# Designing a minibinder against a LamB/YcsF family protein

The target is a LamB/YcsF family protein from Gammaproteobacteria.

Target sequence: MKATQVDLNADLGEGAPNDRELLQLISSANISCGAHAGDADSIRAALQNAVEFGVVVGAHPSYPDREHMGRRSLDIPINELRDSILRQLKYLCDMASSEGARVCHVKAHGALYNDMATDQALAEKFCDWVREFDTRLTVVGLAGSALLQTARVFGIRTRAEAFVDRRYQTDGTLVPRSQPDALIHDADAAIKQALSIIKHGYLMTVTGQRLSVNAETFCVHGDTPEALLFASRLVTSLREEGIRIAS

Starting binder sequence: MKKLEKEIIDLKIKIIQFKAAIKKLEKIMKNPELKEEPPYEYQEYLNQYPIAQHLYKKPIKELKEKLQ

Predicted complex (target, then binder):
Amino acid sequence: MKATQVDLNADLGEGAPNDRELLQLISSANISCGAHAGDADSIRAALQNAVEFGVVVGAHPSYPDREHMGRRSLDIPINELRDSILRQLKYLCDMASSEGARVCHVKAHGALYNDMATDQALAEKFCDWVREFDTRLTVVGLAGSALLQTARVFGIRTRAEAFVDRRYQTDGTLVPRSQPDALIHDADAAIKQALSIIKHGYLMTVTGQRLSVNAETFCVHGDTPEALLFASRLVTSLREEGIRIAS
Amino acid sequence: MKKLEKEIIDLKIKIIQFKAAIKKLEKIMKNPELKEEPPYEYQEYLNQYPIAQHLYKKPIKELKEKLQ
Repeated sequence: MKATQVDLNADLGEGAPNDRELLQLISSANISCGAHAGDADSIRAALQNAVEFGVVVGAHPSYPDREHMGRRSLDIPINELRDSILRQLKYLCDMASSEGARVCHVKAHGALYNDMATDQALAEKFCDWVREFDTRLTVVGLAGSALLQTARVFGIRTRAEAFVDRRYQTDGTLVPRSQPDALIHDADAAIKQALSIIKHGYLMTVTGQRLSVNAETFCVHGDTPEALLFASRLVTSLREEGIRIAS
Repeated sequence: MKKLEKEIIDLKIKIIQFKAAIKKLEKIMKNPELKEEPPYEYQEYLNQYPIAQHLYKKPIKELKEKLQ
């Protein structure tokens, strides 16, 4: 019997205080490219720490909107977005090389991530830019998203992501954070969702319906003590179930 | 001159790649055993097919314009 495996990823280099604690728990890191958060010092520290902990490194590009932390869709000309994304990828890859790290994947941040989950035209542009930049980069995106379907048609390697602490709608989208049912606050319930996705390939939507989900990675957070505690409990539960955490 | 030649080569490569993607998807979608008892990833193939058709048509149109 082969061992069951899952990747755990987290966003680093954004200037948050707990990057090193997260690095002890995760198998891959999404390093800020400087457009939405963080600076040269925080990004370099995240890269150095990822190398120290043996954590796989990826780029975390965004809409170039630091004021809103890349969390709002930015209405700019598509060529301006292209130039920004390519500069962000180059900036991180150059810094990673100087720190002895290789950038292996790209996971968009915030609104860009969410927009590409449903906007096929934007997903097509992003896949074109990623392939133009480096054909070896894996694209990380929401399981079942327009981005991942498009990337697969491009022949780009994909990694499908699910969220264990979020409620899902039956169409496979996440319940918007503005709605009261958006979050799973109970750690045991969130861990149960994670194990169901890994072991059984489904989760239960807000309406109680089974949704098939093929996930290869889960995102964990470390921006609060509660988030770190949950991430630690998730890691413990996965290991107790014989699930290997690796990228 | 050399830039245009590279653009034409790149477009031809895209056409070949997306045509291959279409043929693979058509073979999957036309398999009667898969249609009768579809695996859970079958919907992913159905979703990819129109994307592949769209991505195939774009470089063909662009290539025709560059060759005029």

The structures and effects described here are predictions from a structural model, plausible but not verified by experiment.

## Helix 3 at position 54 and the face of helix 1

Round 1 changes H to Y at position 54 of the binder, and predicted binding is essentially unchanged. H54, in helix 3, forms a hydrogen bond with target E124, whereas the tyrosine only grazes target Q120 and E124. That hydrogen bond therefore seems dispensable. The starting design remains the reference against which variants are compared.

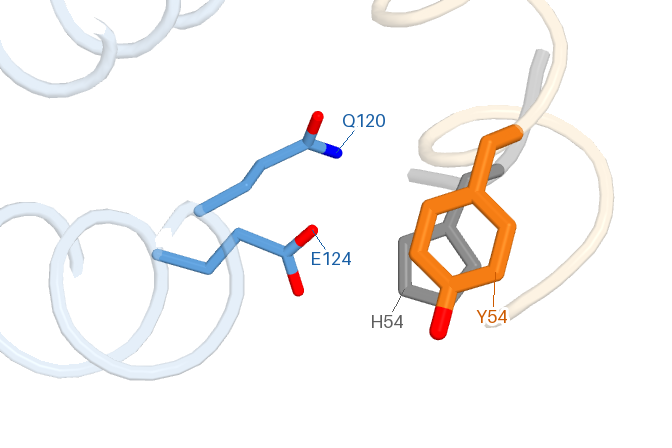
H to Y at position 54 beside target Q120 and E124, with the old side chain in gray, the new one in orange and target residues in blue. Each close-up shows one of several predicted models, with close polar atoms joined by dashes; only those that persist from model to model count as bonds in the text.

Round 2 replaces F with I at position 18, for a large predicted loss. F18, in helix 1, rests against target V153 and F154, but the variant has no reliable placement on the target. Isoleucine is also hydrophobic, yet its shorter, branched shape probably cannot cover this patch as a flat ring does. F18 stays.

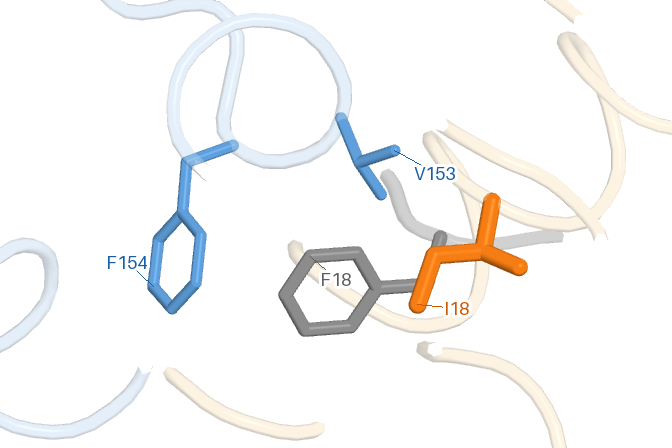
F to I at position 18, overlaid on the reference pose near target V153 and F154.

In round 3, K to Y at position 14 makes the binder much less likely to bind, by the model. K14, also in helix 1, forms a salt bridge with target D128. Tyrosine cannot supply the positive charge, which may be why no convincing complex emerges. The lysine is kept.

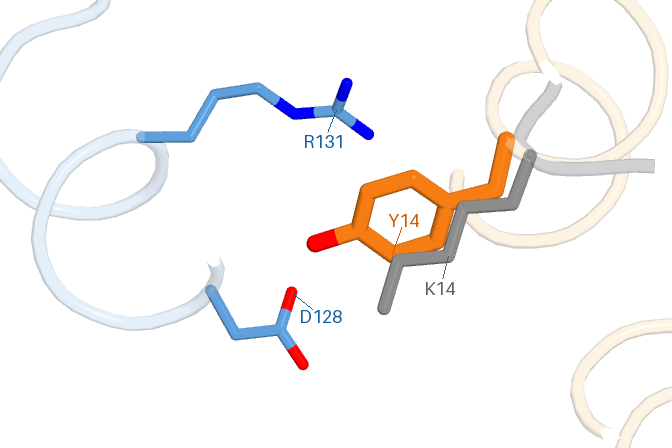
K to Y at position 14, overlaid on the reference pose near target D128 and R131.

Round 4 tries F to Y at position 18, which the calculation strongly disfavors. Although only a hydroxyl is added, the model can no longer dock the binder with confidence. Together with round 2, this suggests that the patch at target V153 and F154 needs a ring with a nonpolar tip. The reference is unchanged.

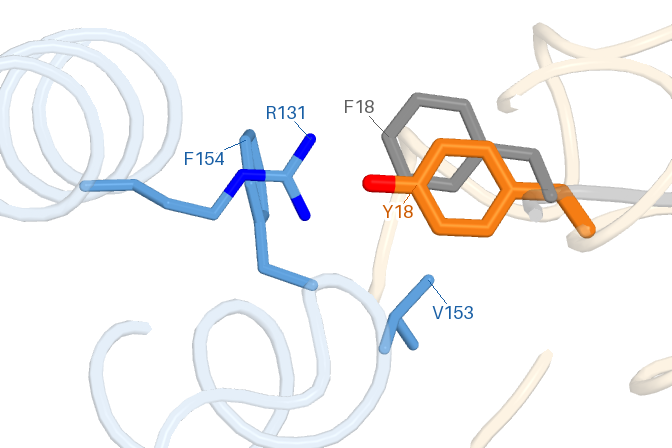
F to Y at position 18, overlaid on the reference pose near target R131, V153 and F154.

## The surface from target Q149 to R131

Round 5 combines A to Q at position 21, N to F at position 47 and I to M at position 51, giving a far poorer predicted binder. In the reference, A21 brushes target V153, N47 brushes target Q149, and I51 lies against target Q120, Q149 and V153. The variant has no dependable pose and is dropped. Longer side chains may crowd this surface, but no single replacement can be blamed.

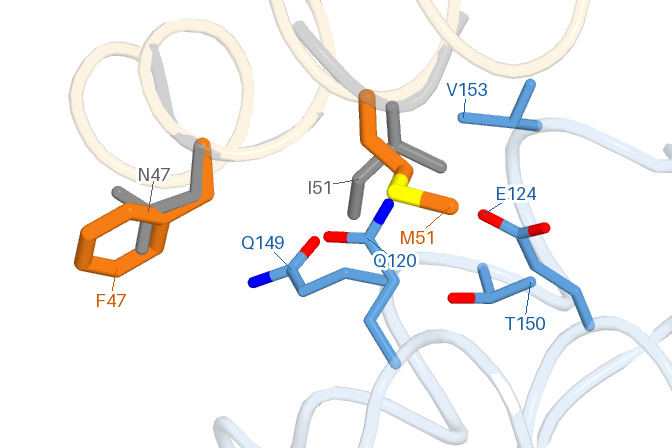
I to M at position 51 and N to F at position 47, overlaid near target Q120, Q149 and V153.

Round 6 makes E to I at position 44, I to Q at position 51 and K to E at position 58, and the modelled interaction gets much weaker. These helix 3 replacements remove the salt bridges from E44 to target R152 and from K58 to target E124, and turn a hydrophobic packing residue polar. E58 could also repel target E124. Any of these might explain why the model finds no trustworthy complex, and none is kept.

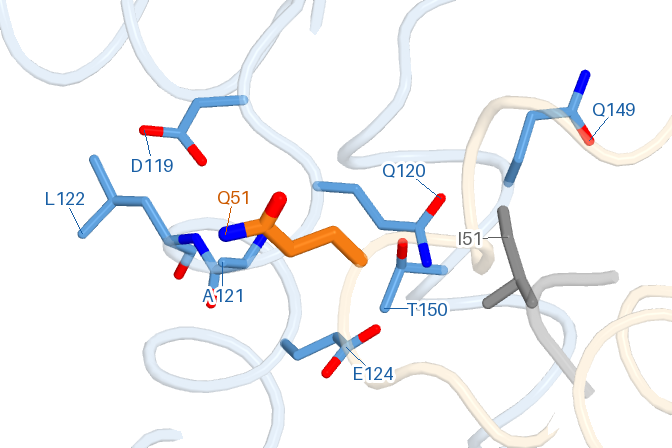
I to Q at position 51, overlaid near target Q120, E124 and Q149.

Round 7, Q to M at position 17, brings a predicted gain. Q17 in helix 1 hydrogen-bonds to target R131, while methionine lies against both R131 and target F154. Its flexible, nonpolar side chain plausibly extends the hydrophobic contact beside binder F18, which may be worth more than the hydrogen bond. This variant becomes the reference.

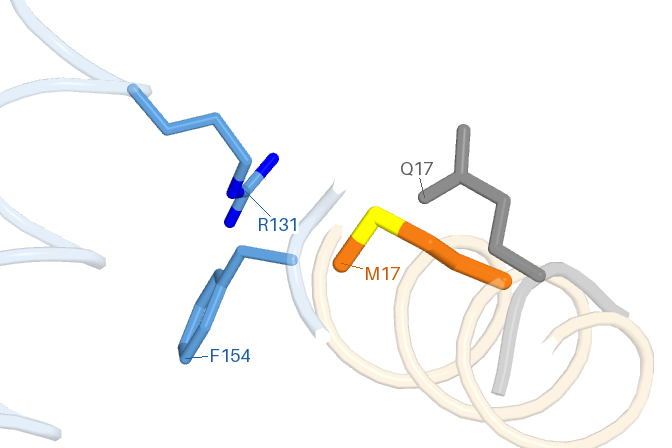
Q to M at position 17, with target R131 and F154.

In round 8, E to A at position 44 is favored by the calculation. The salt bridge to target R152 disappears and alanine only skims target Q149, but binder Y40 gains a contact with target V213. A small shift in how helix 3 sits may account for the result. Binder E41 also pairs with R152 in this design, so that charge still has a partner. The new reference carries M17 and A44.

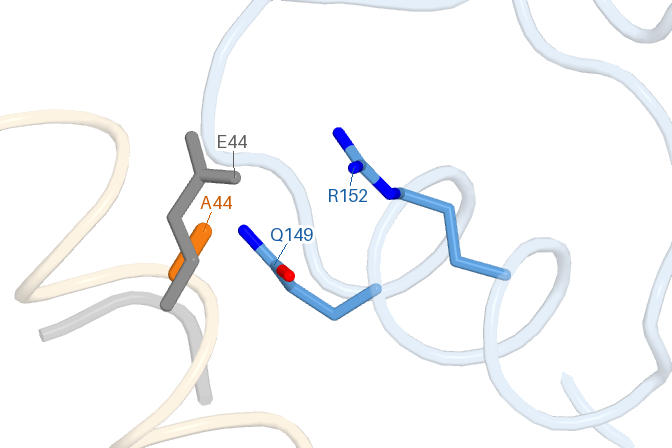
E to A at position 44, with target Q149 and R152.

Round 9 introduces K to V at position 14, E to D at position 41 and N to M at position 47, and a large predicted loss follows. In the reference, K14 pairs with target D128 despite the nearby positive charge of target R131, E41 pairs with target R152, and N47 rests on target Q149. The variant cannot be placed reliably and is discarded. Losing the lysine is a likely contributor, given round 3, though the other replacements may matter too.

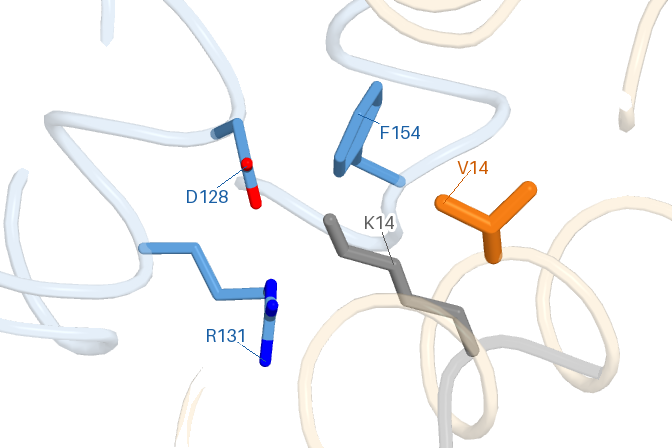
K to V at position 14, overlaid near target D128, R131 and F154.

## Helix 3 beside target S212 to N214

With Y to L at position 40 in round 10, the modelled interaction weakens sharply. Y40 lies along target S212, V213 and N214 and makes a hydrogen bond to S212 that involves the backbone. Leucine holds no consistent contact with the target. The broad aromatic side chain appears to anchor this end of helix 3, and it is retained.

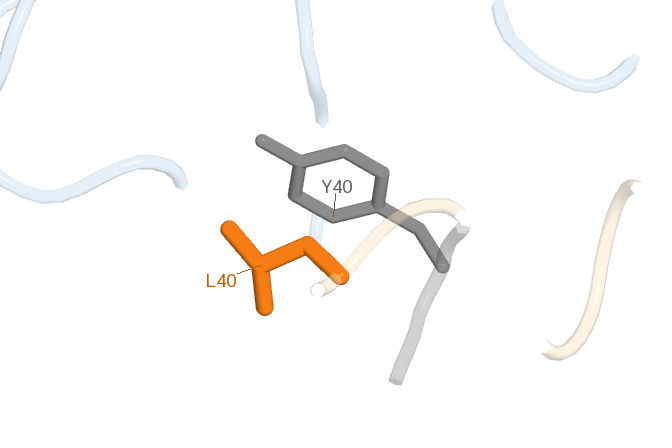
Y to L at position 40, with the old binder overlaid on the new pose and no target residue close enough to draw.

Round 11 joins Y to R at position 40, A to L at position 44 and L to A at position 55; by the model, the variant is far less likely to bind. It gives up the tyrosine, adds bulk beside target Q149, and shortens L55, which packs against target E124, V153 and F154. No credible pose results. Weakened packing at both ends of the contact surface of helix 3 is a reasonable but unproven explanation. The reference stands.

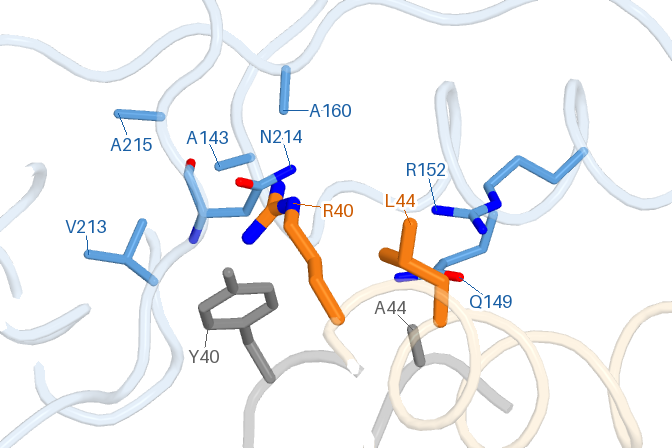
Y to R at position 40 and A to L at position 44, overlaid near target Q149, R152, V213 and N214.

## The rim of the interface

Round 12 tests L to Y at position 25 and yields a much poorer predicted binder. L25, in helix 1, has no regular contact with the target, yet the variant loses a well-defined pose. The contacts do not explain this, and the reference keeps its leucine.

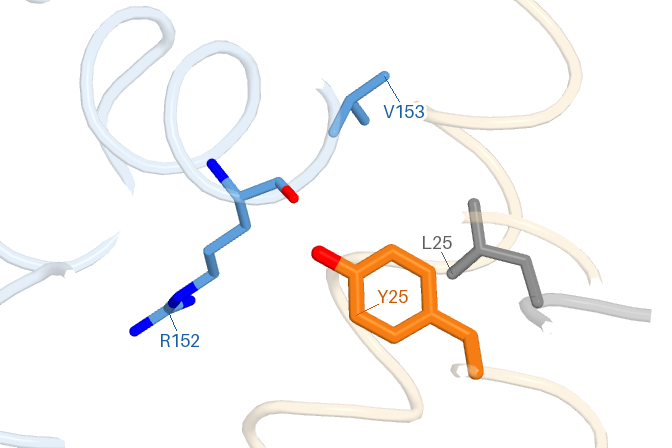
L to Y at position 25, with target R152 and V153.

Round 13 groups M to F at position 17, Y to L at position 40 and E to Q at position 41, a set the calculation heavily disfavors. F17 touches target F154 but not R131, and neutral Q41 loses the salt bridge to target R152. L40 does pack along target S212 to N214 this time, though without the hydrogen bond. Binder D10 also no longer sits near the like charge of target D128, a relief that evidently does not compensate. Position 40 is suspect after round 10, but the effects cannot be separated, and the set is dropped.

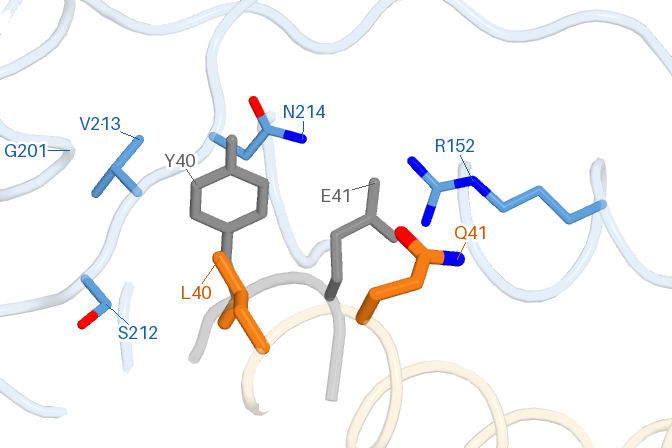
Y to L at position 40 and E to Q at position 41, with target R152, S212, V213 and N214.

In round 14, P to E at position 32, A to E at position 44 and P to S at position 59 together strengthen the modelled interaction. The restored E44 rests on target Q149 and regains its salt bridge with target R152. Positions 32 and 59, in helices 2 and 3, make no lasting target contact before or after. Since removing E44 helps in round 8, its salt bridge cannot simply take the credit. Replacing the prolines, which lack the backbone NH used in helical hydrogen bonds, may steady the binder's fold. All three replacements enter the reference.

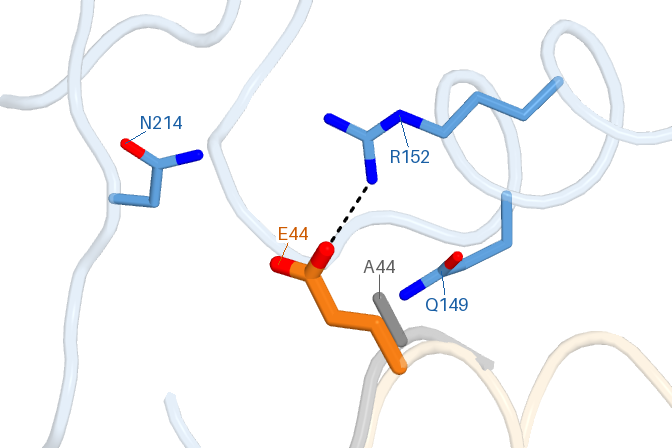
A to E at position 44, with target Q149, R152 and N214.

Round 15 brings together I to V at position 16, L to Y at position 25 and P to K at position 38, producing a better predicted binder. Y25 now reaches target V153, which L25 does not, while position 16 in helix 1 and position 38 in a loop remain without stable target contacts. The same tyrosine causes a large predicted loss in round 12, so its effect seems to depend on the surrounding sequence. Its individual share here is unknown, and all three replacements are kept.

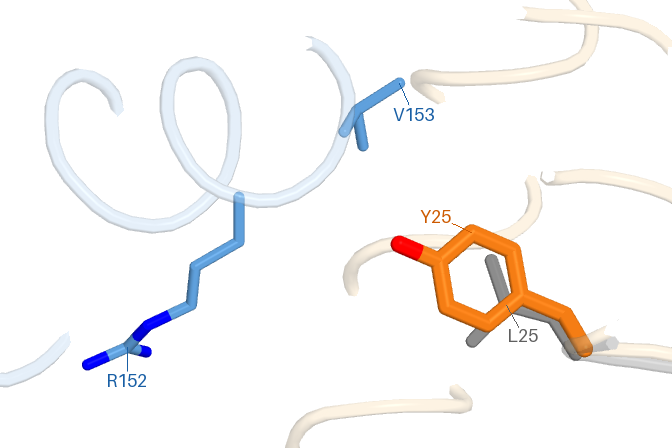
L to Y at position 25, with target R152 and V153.

## What the target wants from a binder

The round 15 design is the best overall, a far better predicted binder than the start, with a confidently modelled interface. It differs from the start by V16, M17, Y25, E32, K38 and S59.

Final binder sequence: MKKLEKEIIDLKIKIVMFKAAIKKYEKIMKNEELKEEKPYEYQEYLNQYPIAQHLYKKSIKELKEKLQ

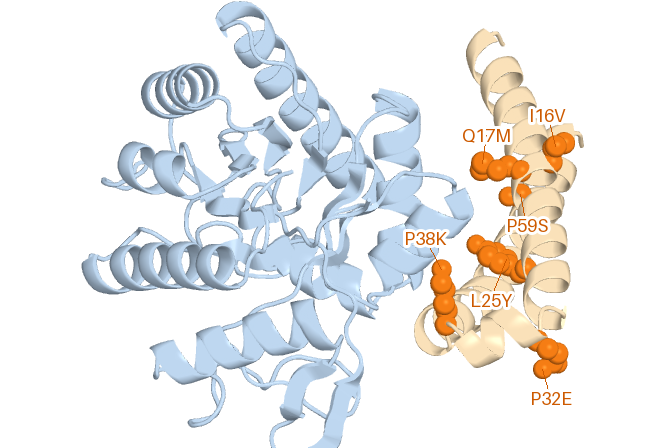
The final complex, with the target in pale blue, the binder in pale orange and side chains that differ from the start as orange spheres.

The predictions favor nonpolar coverage of target V153 and F154. Binder F18 supplies the ring, methionine is preferred to glutamine at position 17, and I51, A52, L55 and Y25 complete the contact, although these four are not individually shown to be needed. A second anchor, binder Y40, lies along target S212 to N214.

Around this packing, the model favors a positive side chain at position 14 to meet target D128. In the final complex, binder D10 pairs with target R131, E44 with target R152 and K58 with target E124, while binder Q48 hydrogen-bonds to target Q149. Some polar contacts are negotiable: position 54 accepts histidine or tyrosine, and position 44 can be alanine or glutamate.

The calculations argue against isoleucine or tyrosine at position 18, removing the charge at position 14, and giving up the aromatic ring at position 40. They favor tyrosine at position 25 only alongside other replacements, including the removal of prolines away from the interface.